Q: The target is a sigma-70 family RNA polymerase sigma factor from an unclassified Janthinobacterium, possibly just one domain: MDLVREDSPEEICSAMETGMEVVRFVANLSPPLKKALLLREEEGMSYDEIAIKMECPMGTVRSRIHRARAEIRKILEKDQ

The starting antibody Fv, numbered sequentially along each chain, is: VH: QVQLVQSGAEVKKPGSSVKVSCKASGYTFTGYHMHWVRQAPGQGLEWMGWISPYSGTTQYNEKFKGRVTITADKSTSTAYMELSSLRSEDTAVYYCARGLFHPDYWGQGTTVTVSS VL: DIQMTQSPSSLSASVGDRVTITCKASQNVMDYAAWYQQKPGKAPKSLISSASILSSGVPSRFSGSGSGTDFTLTISSLQPEDFATYFCQQYDERPLTFGQGTKVEIK

Folding the sequences together gives this model.
């Protein structure tokens, strides 16, 4: 699943009840964190590799992604 | 309510392929990953991979490298898992399971028996 | 691959007992741990995610704790419907990996 996309009107309407908060949350992430999150979740890249690619400490990458995943989980739990 | 309905049991010969389907309903199909997990008789659970039905992006367990293909059809809300070059040790129940980071809702399972 | 090792592999208990199952990861997975319940002939059912968060509809007698490498599933007062096999699972790294299972049987 892509967490951030410009979708067709029908997909946007379909996502309003279940995923609009997630889309808004991910869209408001800083570009580096958004990229790091997608590299981790979509590409399966290691935290070390992400840290090197983004030129920041690995611990910072891990903690930010952890917080982002926790917020996304809370949003998805509201979807029954 | 979330439902995942899988295709029926299959009996296969070694060297052949099997394709299991998983029809999803009760949620936005493109909003979650679809995982595939198998369970050999009397054994634990083994993750095979997942697909994002939205983008078509996949991740596979390296153990099945080159033998597993996971696909999704957005128009029918159906995911598929095809396992090729079957061996007797591929005898298992194959599950589809919805989830974003990990499986959360599971299909009923499809028994695949590989016998020589 | 991250190994998840459950203990015990099986246990016998009576209705009303407090049951504790542990799971050890071969490396730090933070709180990316889930627990599943599986009854014979049925698909697994999600119980816990993020080490301690109950899935919707799961009775409050189930609880999870832990972070890093050590995780615990507790059933505070075992009920007849809780006799099943329980699996832990990590989702920090791919491939996702499960513990070997703990069978909870009637004493």
């Amino acid at each position: 699943m892509d967490l951030v996309r410009e979708d067709s009107p029908e997909e946007i309407c379909s996502a309003m009840e279940t995923g609009m908060e997630v889309v808004r949350f991910v869209a408001n992430l800083s570009p580096p964190l958004k990229k790091a999150l997608l590299l981790r979740e979509e590409e399966g890249m290691s935290y070390d590799e992400i840290a090197i690619k983004m030129e920041c400490p690995m611990g910072t990458v891990r903690s930010r992604i952890h917080r982002a995943r926790a917020e996304i989980r809370k949003i998805l739990e509201k979807d029954q | 309510q979330v439902q995942l309905v899988q295709s029926g049991a299959e009996v296969k010969k070694p060297g052949s392929s099997v394709k299991v389907s998983c029809k999803a309903s009760g949620y936005t199909f493109t909003g979650y990953h679809m995982h595939w997990v198998r369970q050999a008789p009397g054994q634990g659970l083994e993750w095979m991979g997942w697909i994002s039905p939205y983008s078509g992006t996949t991740q596979y367990n390296e153990k099945f490298k080159g033998r597993v293909t996971i696909t999704a059809d957005k128009s029918t809300s159906t995911a598929y898992m095809e396992l090729s070059s079957l061996r007797s040790e591929d005898t298992a129940v194959y599950y589809c399971a919805r989830g974003l980071f990990h499986p959360d809702y599971w299909g009923q399972g499809t028994t695949v028996t590989v016998s020589s | 691959d991250i190994q998840m090792t459950q203990s015990p592999s099986s246990l016998s208990a009576s209705v009303g007992d407090r049951v504790t199952i542990t799971c050890k990861a071969s490396q730090n997975v933070m709180d990316y741990a889930a627990w599943y319940q599986q009854k014979p002939g049925k698909a697994p059912k999600s119980l816990i995610s993020s080490a301690s968060i109950l899935s919707s509809g799961v009775p409050s007698r189930f609880s999870g704790s832990g972070s890093g490498t050590d995780f615990t599933l507790t059933i505070s007062s075992l009920q007849p419907e809780d006799f099943a096999t329980y699996f832990c699972q990590q989702y920090d790294e791919r491939p996702l990996t499960f513990g070997q299972g703990t069978k909870v049987e009637i004493k």

A: All structures and outcomes here are computed predictions, with no binding measurements behind them.

Q: Would ordering VH Asp104→Glu give me a better binder than I have now?

A: No, the prediction is an equivalent binder. Neither acidic side chain makes a steady target contact from this CDR-H3 position, so the starting design remains the running best.

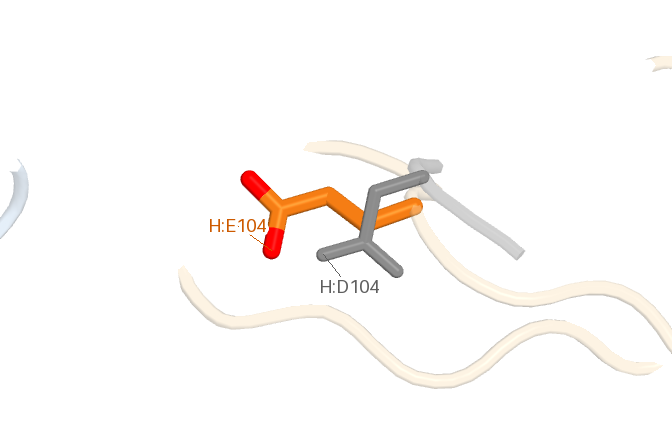
VH Asp104→Glu is shown with the old side chain gray and the new one orange; target residues, blue in close-ups, are too distant to appear. These views use one predicted model apiece and draw its polar contacts as dashes; the text counts only contacts that most of the models share.

Q: What happens to binding with VH Gly31→Tyr, VH Ser55→Asn and VH Asp104→Glu?

A: Predicted binding stays about level, and none is kept. VH Tyr31 in CDR-H1 gains packing against target Arg5, Gly19 and Met20, and VH Glu104 now forms a salt bridge with target Arg73. VH Asn55 in CDR-H2 loses serine's faint contact with target Glu42. More contacts do not guarantee improvement.

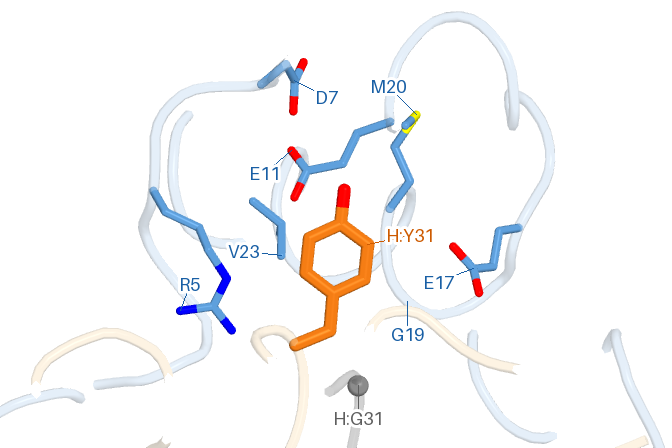
VH Gly31→Tyr is shown with target residues including Arg5, Gly19 and Met20.

Q: Does VH Gly31→Ala push affinity up or down?

A: Up, by prediction, making this the running best. The added methyl rests against target Gly19, whose lack of a side chain may allow a close approach to the helix. The pose also shifts: VH His33 and VH Ser52 gain hydrogen bonds to the target's Glu41 backbone and Glu42 respectively, while others are lost. The benefit may therefore be partly indirect.

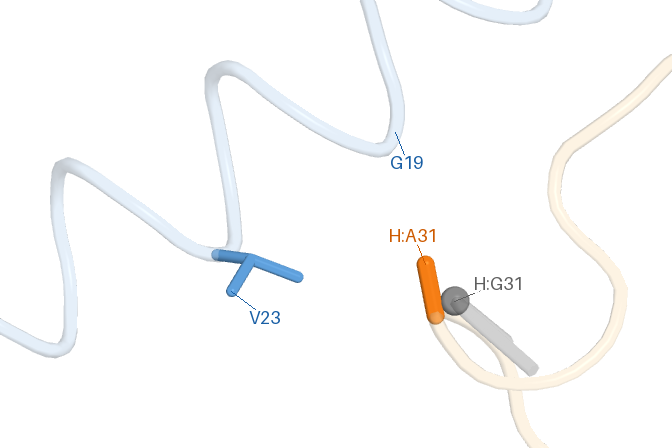
VH Gly31→Ala is shown beside target Gly19 and Val23, with the old binder laid onto the new pose.

Q: Assess whether VH Gly26→Gln, VL Ser56→Thr and VL Arg94→Trp damage binding.

A: They don't; modelled binding improves, and all three join the running best. In CDR-L3, VL Arg94 pairs with target Glu41 but sits near the positive target residues Arg40 and Arg69. Neutral tryptophan instead lies against target Arg40 and Gly44. VL Thr56 in CDR-L2 adds a hydrogen bond to target Gln80, while VH Gln26 in CDR-H1 only grazes the target. This step alone cannot divide the credit.

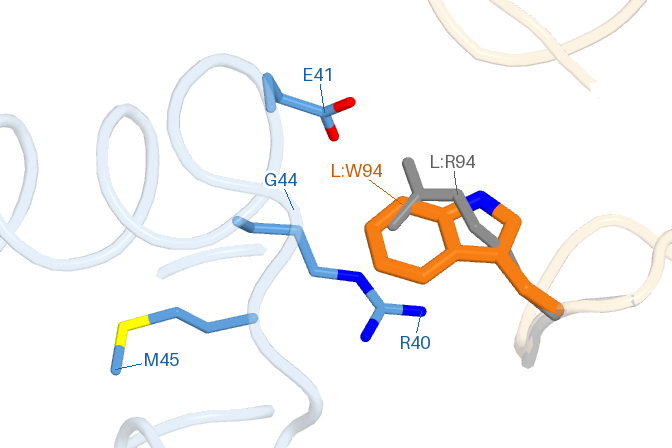
VL Arg94→Trp is shown with target Arg40, Glu41, Gly44 and Met45.

Q: Do VH Ala31→Tyr and VL Trp94→Arg weaken the interaction?

A: Yes, they are predicted to weaken it, and both are dropped. The tyrosine reaches beyond target Gly19 to Met1, Met20 and Val23, while the arginine returns to its positively charged surroundings. The pose shifts, and VH His33 loses its hold on target Glu41.

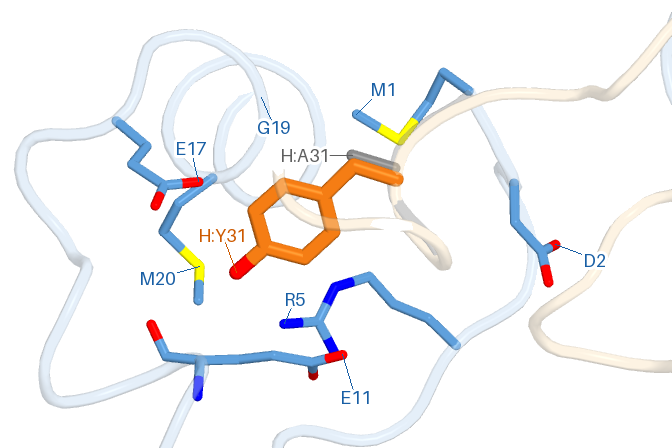
VH Ala31→Tyr is shown near target Met1, Gly19 and Met20, with the old binder laid onto the new pose.

Q: What is the expected affinity change for VL Trp94→Arg alone?

A: A predicted decrease, so tryptophan stays. Arginine recovers a salt bridge to target Glu41 and a hydrogen bond to the target Arg40 backbone. These apparently fail to make up for the lost ring packing and the like charges nearby. Here the preference for VL Trp94 is isolated.

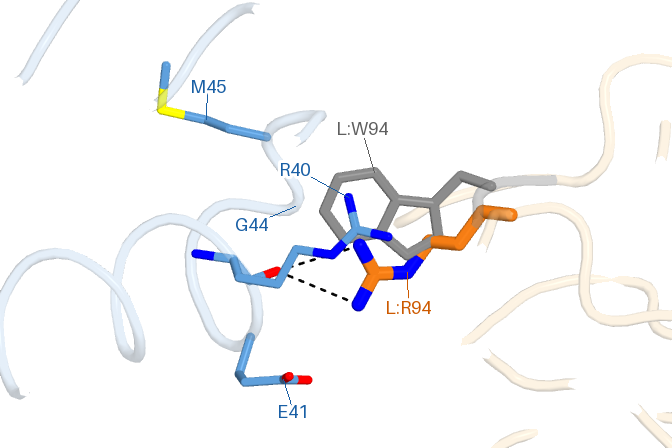
VL Trp94→Arg is shown with target Arg40, Glu41, Gly44 and Met45.

Q: Would ordering VL Leu54→Ser, VL Glu93→Phe and VL Trp94→Gln give me a better binder?

A: No, a far worse one is predicted, and the running best stands. VL Phe93 still touches target Tyr47 and Arg62 but cannot keep glutamate's salt bridge to the latter. VL Gln94 only brushes the patch that tryptophan covers. VL position 54 has no steady contact either way, so the CDR-L3 mutations are the likelier causes.

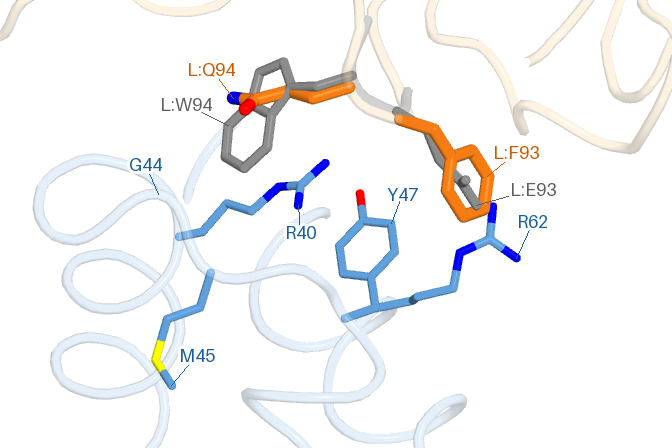
VL Glu93→Phe and VL Trp94→Gln are shown with target Arg40, Gly44, Met45, Tyr47 and Arg62.

Q: What happens to binding when the binder carries VL Ser50→Thr?

A: Binding is expected to deteriorate, so serine stays. This CDR-L2 residue keeps its hydrogen bond to target Arg73 and adds packing there. Elsewhere, VH Tyr32 leaves target Gly19, and VL Glu93 loses its salt bridge to target Arg62. The extra methyl may disturb the wider fit, but the local contacts don't explain the decline.

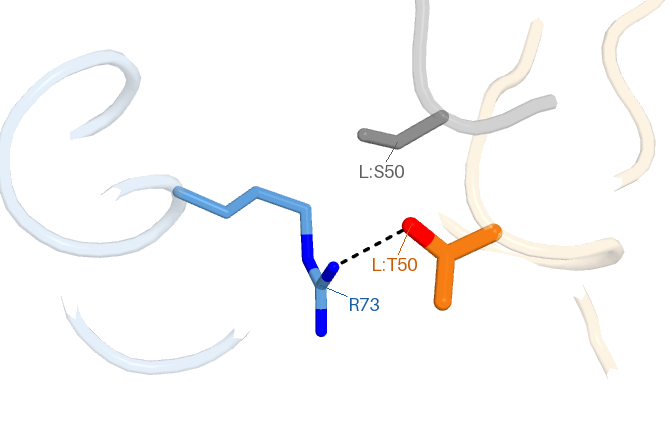
VL Ser50→Thr is shown beside target Arg73.

Q: In your opinion, does VL Asp92→Tyr move affinity up or down?

A: Far down in the prediction, and it is discarded. The CDR-L3 aspartate forms a salt bridge with target Arg62 and hydrogen bonds with target Tyr47 and, through its backbone, target Arg40. Tyrosine removes the charge and adds bulk, plausibly disrupting that network. The variant cannot be placed reliably, so its contacts are unknown.

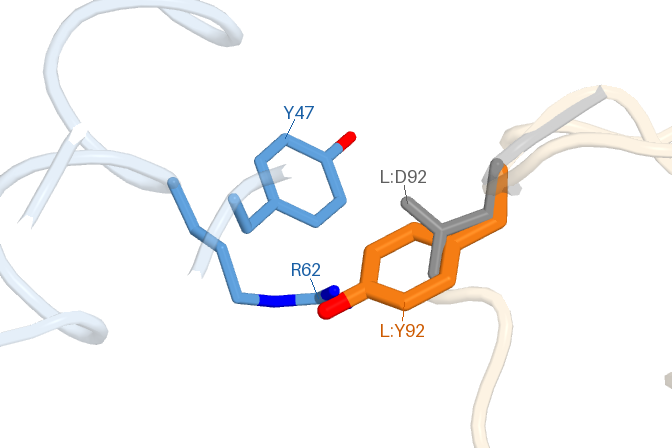
VL Asp92→Tyr is shown near target Tyr47 and Arg62, with the variant laid onto the earlier pose.

Q: Assess whether VH Ser52→Asp damages binding.

A: It does; computed binding suffers badly, and serine is retained. Its hydroxyl in CDR-H2 hydrogen-bonds to target Glu42. Aspartate would replace a donor with a negative charge facing another acid. Repulsion is a reasonable inference, though no trustworthy pose emerges to confirm it.

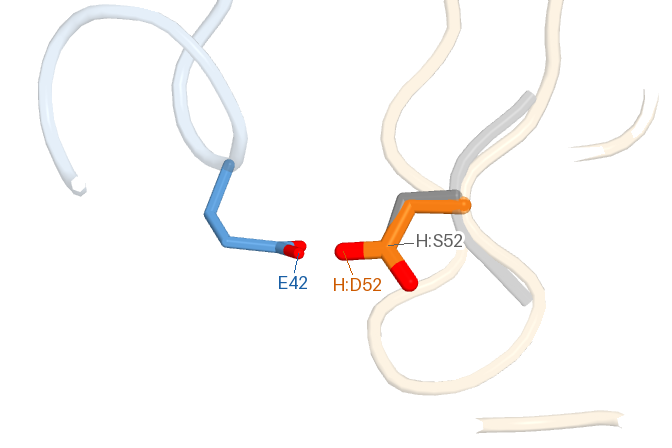
VH Ser52→Asp is shown near target Glu42, with the variant laid onto the earlier pose.

Q: Do VH Ala31→Tyr, VH Ser55→Asn and VL Trp94→Arg weaken the interaction?

A: Yes, the modelled interaction weakens greatly, and none is kept. Tyrosine again broadens the packing around target Gly19, arginine replaces tryptophan's packing with bonds to target Glu41, and the pose shifts. VH Asn55 loses serine's hydrogen bonds to target Glu42. The other two mutations cost less without it, which suggests that those bonds matter.

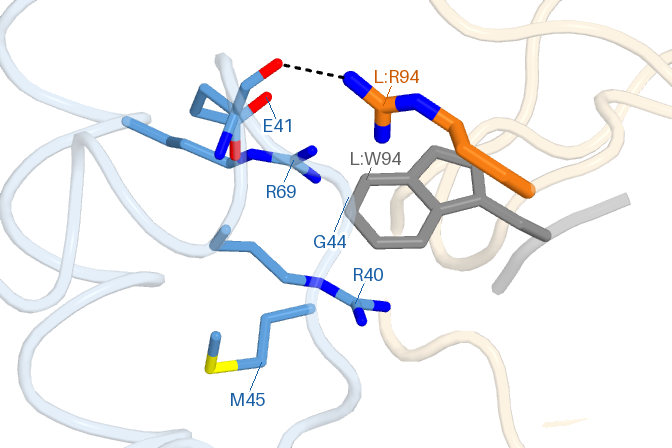
VL Trp94→Arg is shown with target Arg40, Glu41, Gly44, Met45 and Arg69.

Q: What is the expected affinity change for VH Tyr32→Leu?

A: A decrease is predicted, so tyrosine stays. Its ring in CDR-H1 spans target Gly19 and Leu76, whereas leucine reaches only the latter. Hydrophobic character without that reach seems insufficient, although the salt bridge from VL Glu93 to target Arg62 also disappears.

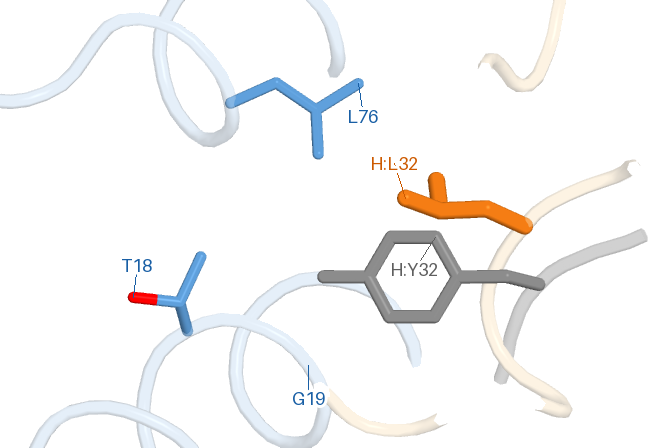
VH Tyr32→Leu is shown with target Thr18, Gly19 and Leu76.

Q: Would ordering VH Gln26→Gly, VL Met30→Ile and VL Trp94→Arg give me a better binder?

A: No, the prediction is a much worse binder, leaving the running best unchanged. VH position 26 remains marginal, and VL Ile30 in CDR-L1 touches target Arg62 as methionine does. VL Arg94 again sits near like charges, while VH His33 and VH Ser55 lose hydrogen bonds to the target backbone. The drop exceeds that for arginine alone, but the extra cost cannot be assigned to one companion mutation.

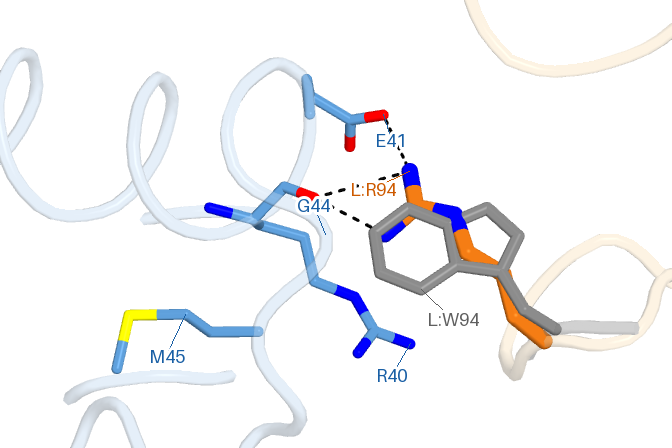
VL Trp94→Arg is shown beside target Arg40, Glu41, Gly44 and Met45.

Q: What happens to binding with VH Thr57→Ser, VL Tyr32→Trp and VL Tyr91→Lys?

A: Predicted binding deteriorates sharply, and all are dropped. In the running best, VH Thr57 contacts target Glu42 and Glu43, VL Tyr32 lies against target His66 and Arg69, and VL Tyr91 grazes that same arginine. Lysine could be repelled, tryptophan could crowd the helix, and serine could lose packing. Without a dependable pose, these remain possibilities.

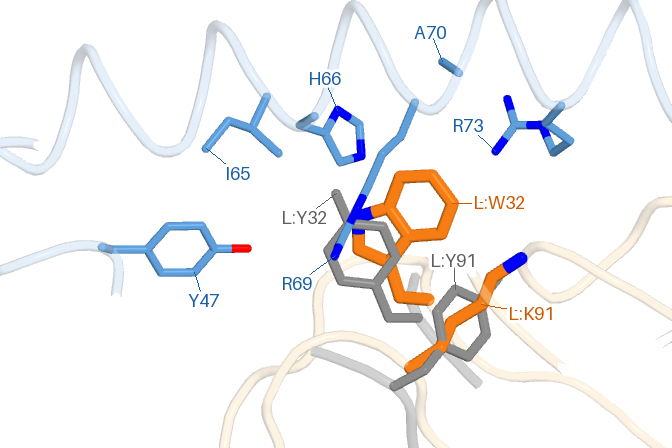
VL Tyr32→Trp and VL Tyr91→Lys are shown with target residues including His66 and Arg69.

Q: Do VH Ala31→Tyr and VH Asp104→Glu push affinity up or down?

A: Up, according to the prediction, and both enter the running best. Where alanine touches only target Gly19, tyrosine also covers target Glu17, Met20 and Val23. Glutamate, a methylene longer than aspartate, reaches target Arg73 for a salt bridge despite nearby target Glu77. Neither earns sole credit. The pair gives no gain alongside VH Asn55 in the starting design, so its value seems to depend on the other residues present.

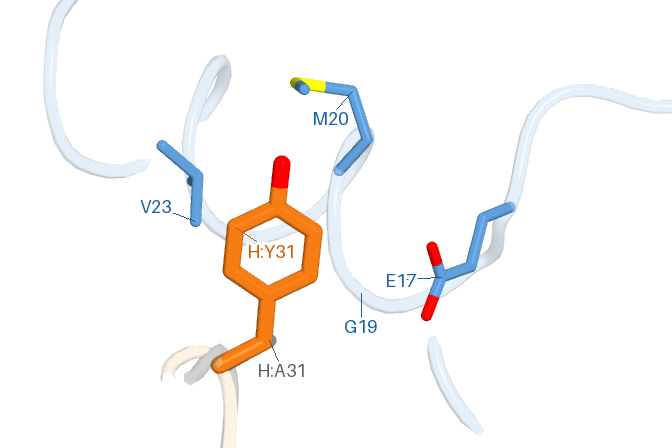
VH Ala31→Tyr is shown with target Glu17, Gly19, Met20 and Val23.

Q: Assess whether VL Ser55→Lys damages binding.

A: It does; predicted binding suffers severely, so serine stays. This CDR-L2 serine just brushes target Glu77, but lysine ends up near target Arg73 instead of pairing with the acid, making repulsion a likely cause. VH Thr28 and VH Tyr31 also lose contact with target Glu17.

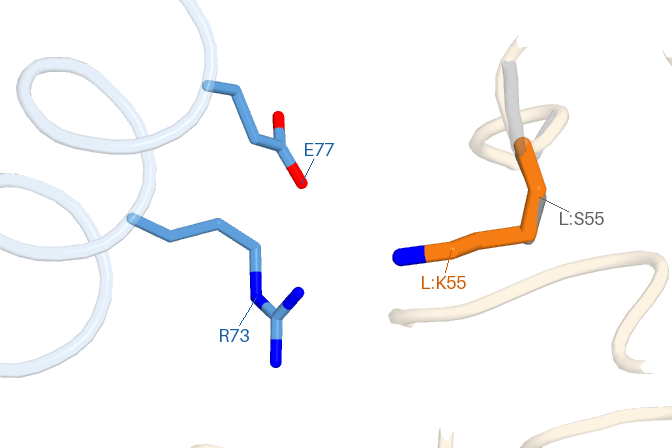
VL Ser55→Lys is shown near target Arg73 and Glu77, with the old binder laid onto the new pose.

Q: Which design is best overall?

A: The one carrying VH Gly26→Gln, VH Gly31→Tyr, VH Asp104→Glu, VL Ser56→Thr and VL Arg94→Trp. It is predicted to bind far better than the start, with a confidently modelled interface: VH: QVQLVQSGAEVKKPGSSVKVSCKASQYTFTYYHMHWVRQAPGQGLEWMGWISPYSGTTQYNEKFKGRVTITADKSTSTAYMELSSLRSEDTAVYYCARGLFHPEYWGQGTTVTVSS VL: DIQMTQSPSSLSASVGDRVTITCKASQNVMDYAAWYQQKPGKAPKSLISSASILSTGVPSRFSGSGSGTDFTLTISSLQPEDFATYFCQQYDEWPLTFGQGTKVEIK

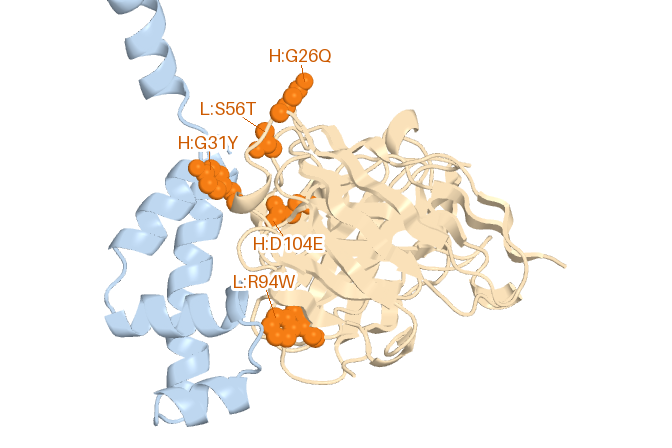
The final complex is shown with the target pale blue, the binder pale orange and side chains that differ from the start as orange spheres.

Q: What does this target want from a binder?

A: The predictions favor matching each patch's chemistry. Around target Glu42, that means small hydroxyl side chains at VH Ser52, VH Ser55 and VH Thr57. Near target Tyr47 and Arg62, it means acidic VL Asp92 and, less certainly, VL Glu93. Over target Arg40, Gly44 and Met45, the broad neutral ring of VL Trp94 is preferred.

Aromatic VH Tyr31 and VH Tyr32 cover the target Gly19 region, the former favored together with VH Glu104 facing target Arg73. VH Leu100 against target Leu76 and VH Phe101 against target Glu41, Arg69 and Ile72 supply further packing, though neither is varied here.

The predictions argue against an acid at VH 52, positive charge at VL 55 or VL 94, a bulky neutral residue at VL 92, and losing the ring at VH 32. Even an added methyl at VL 50 is disfavored.